Scientist: The target is a DUF2169 domain-containing protein from Reyranella sp., with the sequence: MIKKAILAPRNSQIVICDPGHEVEVPRWKRNANHASTDTCILMGCLMDADGPTHFKLGEIDEVDPGRPPAFQGELKTPTRKIALESVDGHTVLDAPVPHERTMIRVWTNHEREPDEVIVGFE

The starting binder is a nanobody, numbered sequentially along its chain: QVQLVESGGGLVRPGGSLRLSCAASGSSFSTYIMGWYRQAPGKQRELVARISITGQTLYADSVKGRFTISRDNAKNAVYLQMNSLKPEDTAVYYCNAKSLMGGYSNYWGQGTQVTVSS

Modelled complex:
Amino acid sequence: MIKKAILAPRNSQIVICDPGHEVEVPRWKRNANHASTDTCILMGCLMDADGPTHFKLGEIDEVDPGRPPAFQGELKTPTRKIALESVDGHTVLDAPVPHERTMIRVWTNHEREPDEVIVGFE
Amino acid sequence: QVQLVESGGGLVRPGGSLRLSCAASGSSFSTYIMGWYRQAPGKQRELVARISITGQTLYADSVKGRFTISRDNAKNAVYLQMNSLKPEDTAVYYCNAKSLMGGYSNYWGQGTQVTVSS
Repeated sequence: MIKKAILAPRNSQIVICDPGHEVEVPRWKRNANHASTDTCILMGCLMDADGPTHFKLGEIDEVDPGRPPAFQGELKTPTRKIALESVDGHTVLDAPVPHERTMIRVWTNHEREPDEVIVGFE
Repeated sequence: QVQLVESGGGLVRPGGSLRLSCAASGSSFSTYIMGWYRQAPGKQRELVARISITGQTLYADSVKGRFTISRDNAKNAVYLQMNSLKPEDTAVYYCNAKSLMGGYSNYWGQGTQVTVSS
């Protein structure tokens, strides 16, 4: 099942995590548009003043646009849930996942300030 | 800086109720995501309930329909009403205040014990 949302997230970023688990928030590296720990992925997007970003969440096989991901990594999902959240704590999209560790791929349409962010899980 | 003090824990029989309170000191309470976490012996600390800056709530599946989180920004307080308590709810309950705006901030209270036993 594919879920979609359109919004301009506060601070021009989205948080990907298991919402029922404590997260270790990563530090941004210079010139990076994403950052991660074992429990939390931050993804930068279009400046909120410049317009909305289009988000998609689904299984990798359903959402893969046929190009290399901007980010790939394993996320701890001990409650077997994944969510895209704004920095003020609102759930944007969520889905159940089958395992307590989940492979995540993120595709974007621009290296900096993307306005399309596709999140795939497996 | 924020300091958090929990209260309202105790011993209760199965099916009973408790109301936890968390008093926050410090400025900017209304800008924090507030939450209740719990930790039972031998288990990882887990989210019980969370309330966003604007009042959106999130509950663990194991407590949905039994627990209610609320906040009162005028009193700098967050609450957890716990109904229909089960032995599985036995844990230390922690208040948490978190902000991802303007840099990461994360504060914890000292915890309050809840014991559900016959």

Colleague: All structures and binding changes here are computational predictions, not laboratory observations.

Scientist: Is Y104L in the binder a gain-of-affinity mutation?

Colleague: No, predicted affinity is about the same. Tyrosine in this CDR3 position rests against target V25, and so does leucine, which suggests either serves for that contact. The starting sequence remains our working design, and only improvements are carried forward.

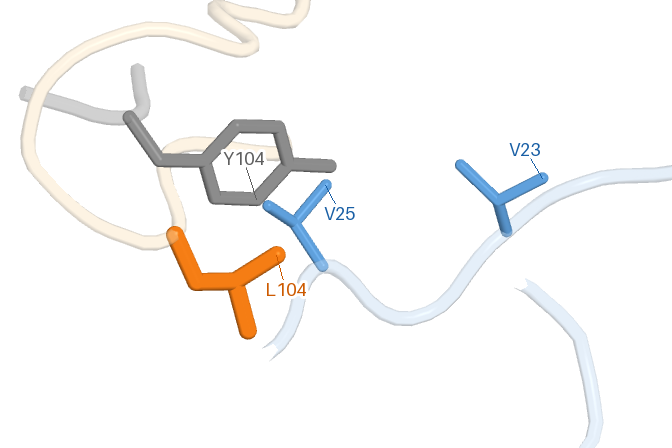
Y104L beside target V23 and V25, with the old side chain gray, the new one orange and target residues blue. Here and below, any dashes link polar atoms that lie close in one sampled model; some don't hold up in repeat predictions, and the text doesn't count them.

Scientist: Before I put G102T on the order sheet, does it hurt binding?

Colleague: No, it's predicted to be essentially neutral. The CDR3 glycine only grazes target N11, and threonine makes no lasting contact. Binder M101 gains a backbone hydrogen bond to that asparagine, without apparent benefit.

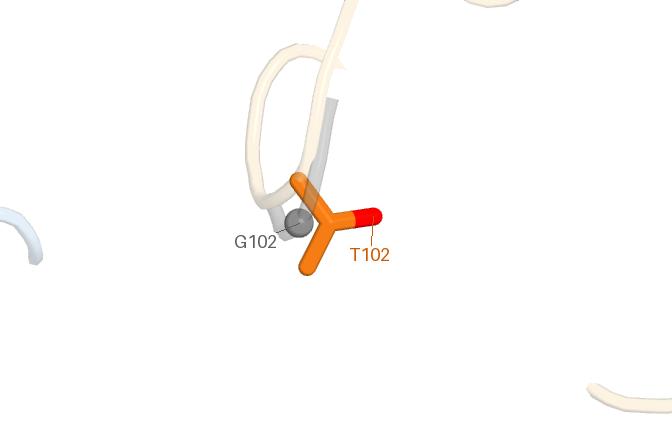
G102T, with no target residue near enough to be drawn.

Scientist: Is it true that S52T would leave binding unaffected?

Colleague: No, predicted binding would drop sharply. This CDR2 serine sits against target G89 and hydrogen-bonds to H90 in the same loop. With threonine, no reliable bound arrangement emerges, perhaps because there is little room for an extra methyl group.

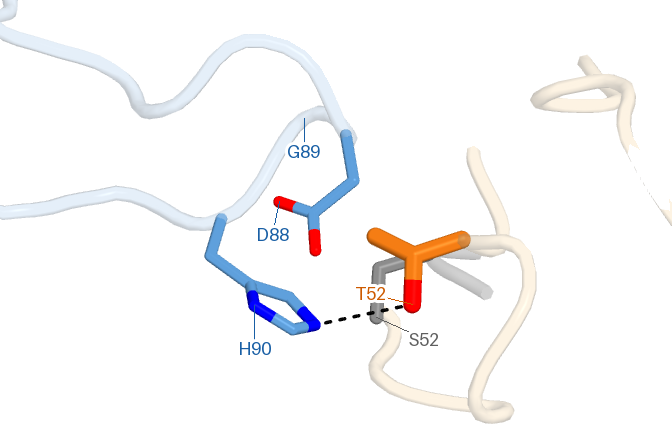
S52T beside target D88, G89 and H90.

Scientist: True or false: I33Y makes the nanobody a weaker binder.

Colleague: True, it is predicted to be weaker. The CDR1 isoleucine lies against target D88 and G89, whereas the tyrosine variant cannot be placed with confidence. A large ring may fit poorly against that loop.

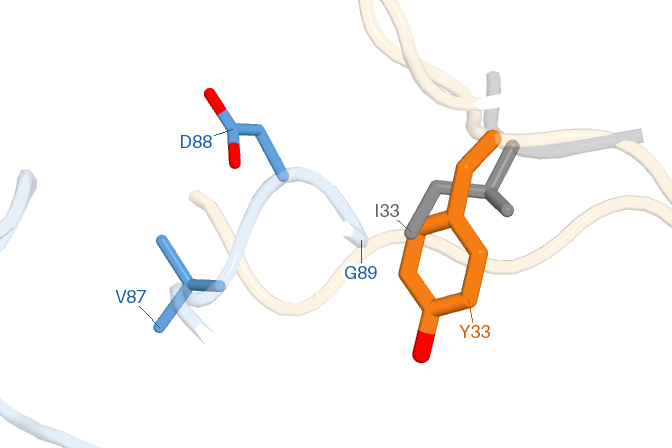
I33Y beside target V87, D88 and G89.

Scientist: Is S52G bad news for binding?

Colleague: Neither good nor bad, by the prediction. Glycine gives up the serine's contacts with target G89 and H90 and just brushes D88. Binder Q56 shifts its hydrogen bond from the backbone of target T91 to that of D88, and binder K64 no longer sits near the like charge of target K81. Those shifts may compensate, or smallness may matter more here than the hydroxyl.

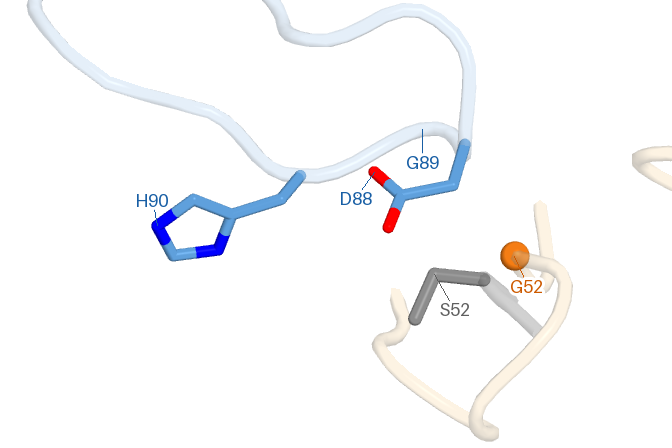
S52G beside target D88, G89 and H90.

Scientist: Should I53N be considered a gain-of-binding variant?

Colleague: No, it loses a great deal of predicted binding. Isoleucine in CDR2 presses against target D88, and asparagine leaves no convincing complex. Although aspartate is charged, the contact seems to depend on a close fit that a polar amide doesn't reproduce.

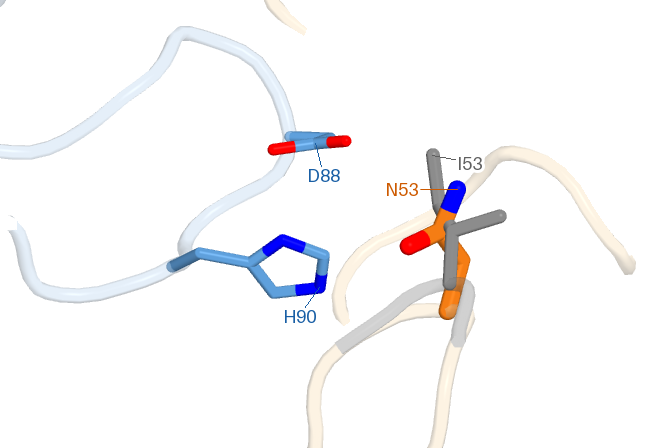
I53N beside target D88 and H90.

Scientist: Does I33K gain affinity?

Colleague: No, it greatly reduces predicted affinity. Isoleucine's contact with target D88 and G89 gives way to an uncertain placement. Lysine might look like a partner for the aspartate, but nonpolar packing probably counts for more here.

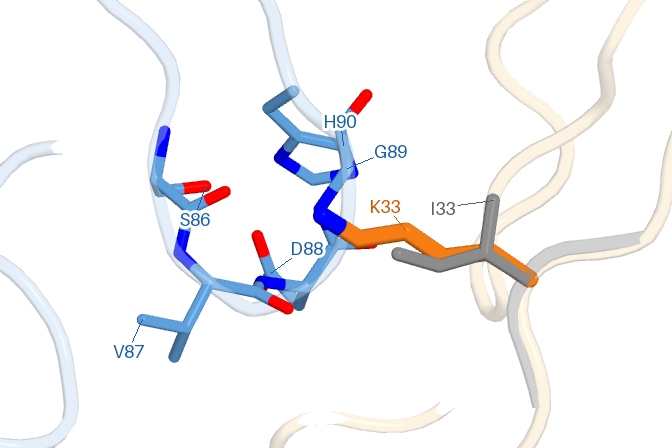
I33K laid onto the earlier design's pose, beside target S86, V87, D88, G89 and H90.

Scientist: Before I order T54L, does it hurt binding?

Colleague: No, it's expected to be about neutral. The CDR2 threonine hydrogen-bonds to target H90, while leucine only skims target D88. That bond appears dispensable.

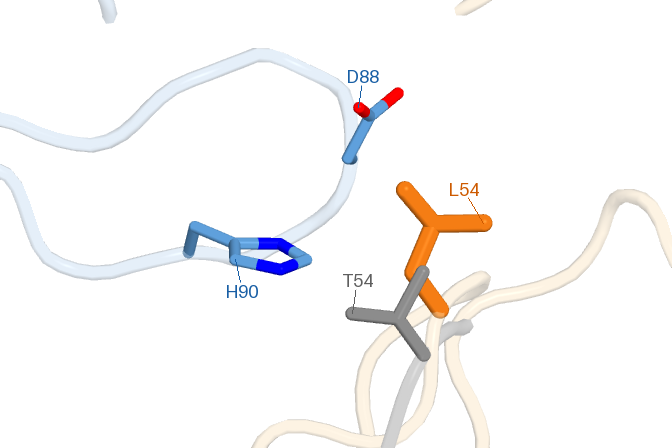
T54L beside target D88 and H90.

Scientist: Would Q56E leave binding unaffected?

Colleague: No, predicted binding would rise. The CDR2 glutamine leans on target H90 and hydrogen-bonds to the backbone of target T91. Glutamate keeps both contacts and adds a hydrogen bond to the histidine, plausibly because its carboxylate is a strong acceptor for the ring's NH. Q56E joins the working design.

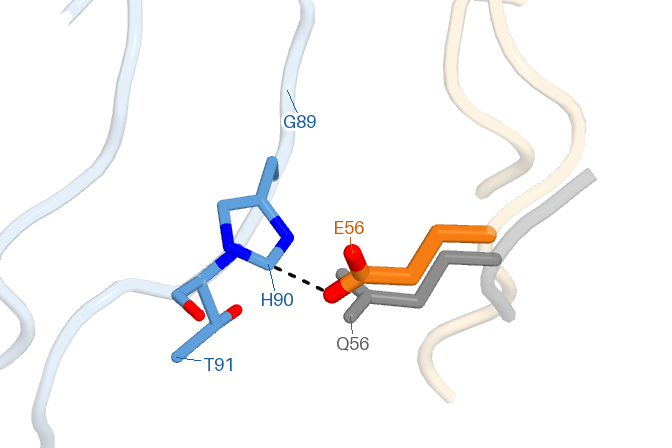
Q56E beside target G89, H90 and T91.

Scientist: True or false: adding S28T weakens binding.

Colleague: False; computed binding barely shifts. Neither serine nor threonine at this CDR1 position holds a contact with the target, which probably explains why this step changes so little.

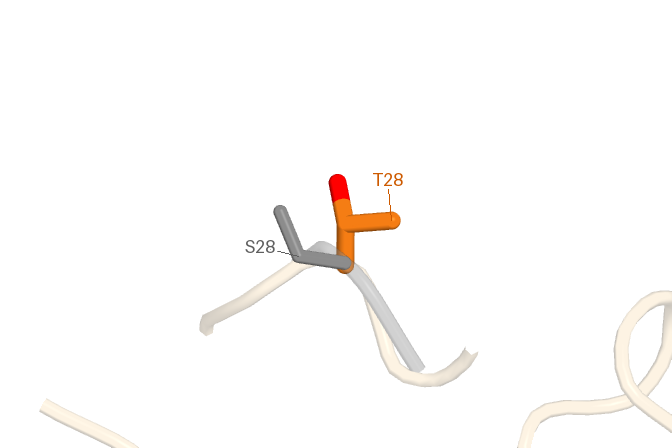
S28T, with no target residue near enough to be drawn.

Scientist: Is L100Y bad news for binding?

Colleague: No, the prediction is good news. The CDR3 leucine touches target V25 and V87. Tyrosine keeps both and reaches V15 and L42 in the target's strands, so its ring seems to cover the hydrophobic patch more fully. The gain comes despite a lost salt bridge between binder D61 and target K81. The working design is now Q56E+L100Y.

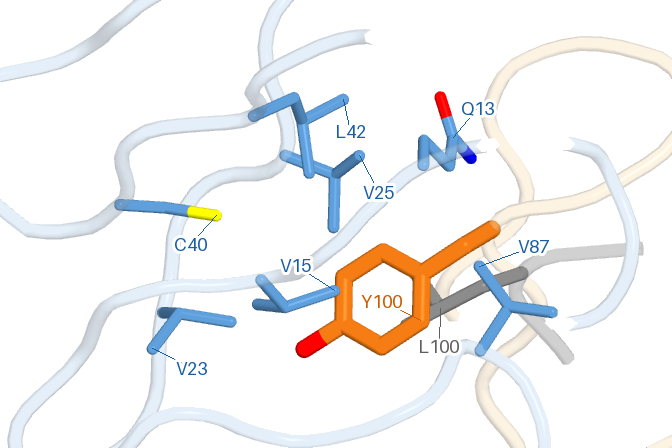
L100Y among target residues including V15, V25, L42 and V87.

Scientist: Should M101L count as a gain-of-binding variant?

Colleague: No, it is neutral in the predictions. In the working design, this CDR3 methionine lies against target N11 and V87, and the similarly nonpolar leucine does the same.

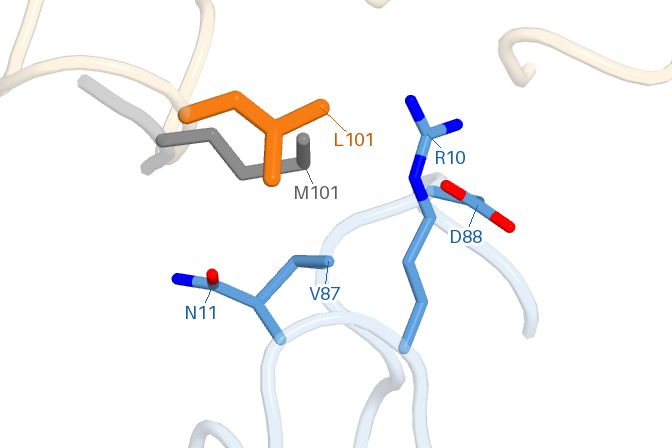
M101L beside target R10, N11, V87 and D88.

Scientist: Is M101T a gain-of-affinity mutation?

Colleague: No, modelled affinity is essentially unchanged. Threonine is smaller and more polar, yet it still meets target N11 and V87. The position looks tolerant, and methionine stays.

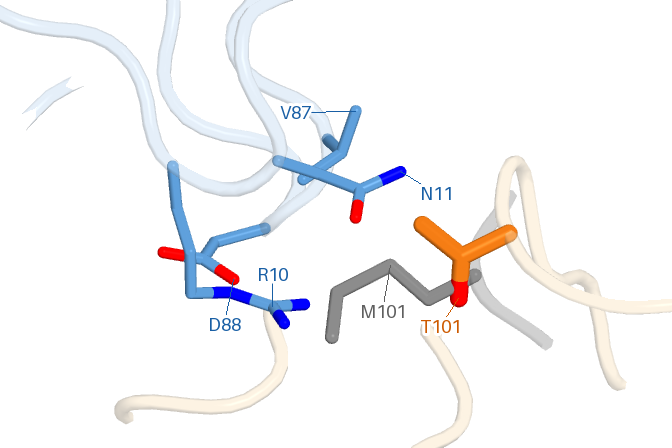
M101T beside target R10, N11, V87 and D88.

Scientist: Before I53D goes on the order sheet, does it hurt binding?

Colleague: Yes, predicted binding suffers badly. In the working design, the isoleucine both nestles against target D88 and shares a backbone-to-backbone hydrogen bond with it. Aspartate yields no dependable complex. The two acids may repel, but neutral asparagine fares badly too, so losing the nonpolar side chain is the likelier common cause.

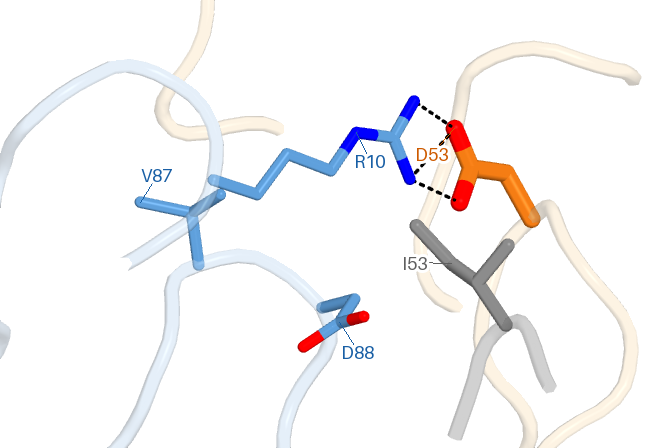
I53D beside target R10, V87 and D88.

Scientist: Is it true that S52F would leave binding unaffected?

Colleague: No, binding is predicted to fall steeply. Serine tucks against target G89, and with phenylalanine the binder has no well-defined placement. Since glycine is tolerated and threonine is not, crowding is a reasonable inference.

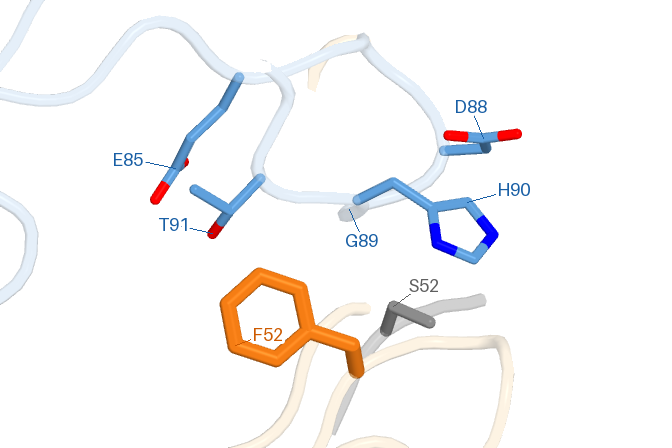
S52F beside target E85, D88, G89, H90 and T91.

Scientist: True or false: I33A makes a weaker binder.

Colleague: True, much weaker as modelled. Alanine removes most of the side chain that meets target D88 and G89, and no trustworthy pose results. With tyrosine and lysine also losing, the site appears to need both isoleucine's size and its nonpolar character.

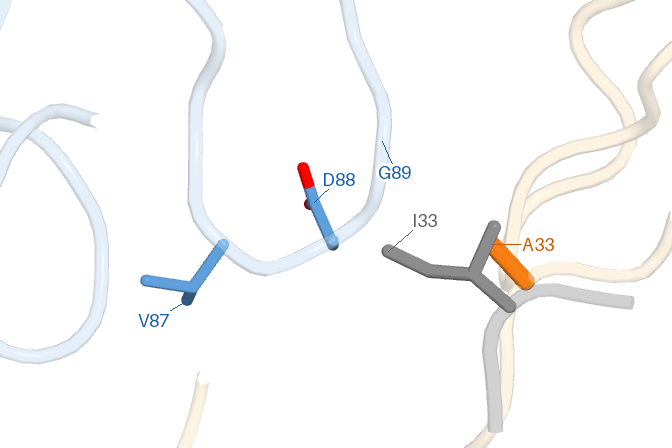
I33A beside target V87, D88 and G89.

Scientist: Is K98R bad news for binding?

Colleague: No, it's very good news, with a large predicted gain. Lysine and arginine at this CDR3 position both lie against target V23 and V25, so the contacts don't explain the result. Arginine keeps the charge, and its broad, flat tip might fit better, but that is conjecture. K98R is carried forward.

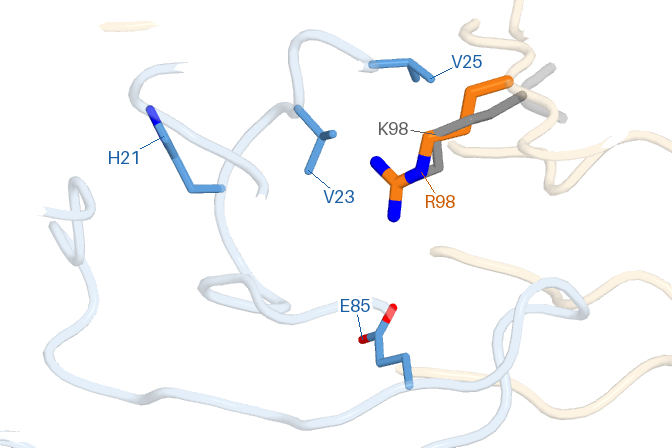
K98R beside target H21, V23, V25 and E85.

Scientist: Which design is best overall?

Colleague: Q56E+K98R+L100Y, which has a confidently modelled interface and is predicted to bind far better than the start. Its sequence is: QVQLVESGGGLVRPGGSLRLSCAASGSSFSTYIMGWYRQAPGKQRELVARISITGETLYADSVKGRFTISRDNAKNAVYLQMNSLKPEDTAVYYCNARSYMGGYSNYWGQGTQVTVSS

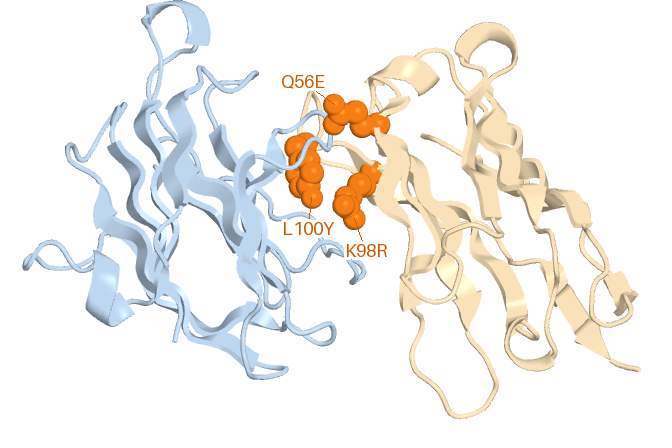
The whole final complex, with the target pale blue, the binder pale orange and side chains that differ from the start as orange spheres.

Scientist: What does this target want from a binder?

Colleague: The predictions favor a close fit around the target loop from D88 to H90. On the binder, that means isoleucines at 33 and 53, a tiny residue such as serine or glycine at 52, and glutamate at 56 to hydrogen-bond with target H90. In CDR3, they favor arginine at 98 over target V23 and V25, and tyrosine at 100 across target V15, V25, L42 and V87.

Binder R45 and R50 form salt bridges with target E22 and E85, respectively, though no step tests them. Binder positions 28, 54, 101 and 102 tolerate the mutations tried. So does 104 at the start, but its tyrosine hydrogen-bonds to target Q13 and W28 in the final model and may be harder to replace there.

The predictions argue against enlarging binder position 52, putting a polar or acidic side chain at 53, or making 33 tiny, charged or bulky.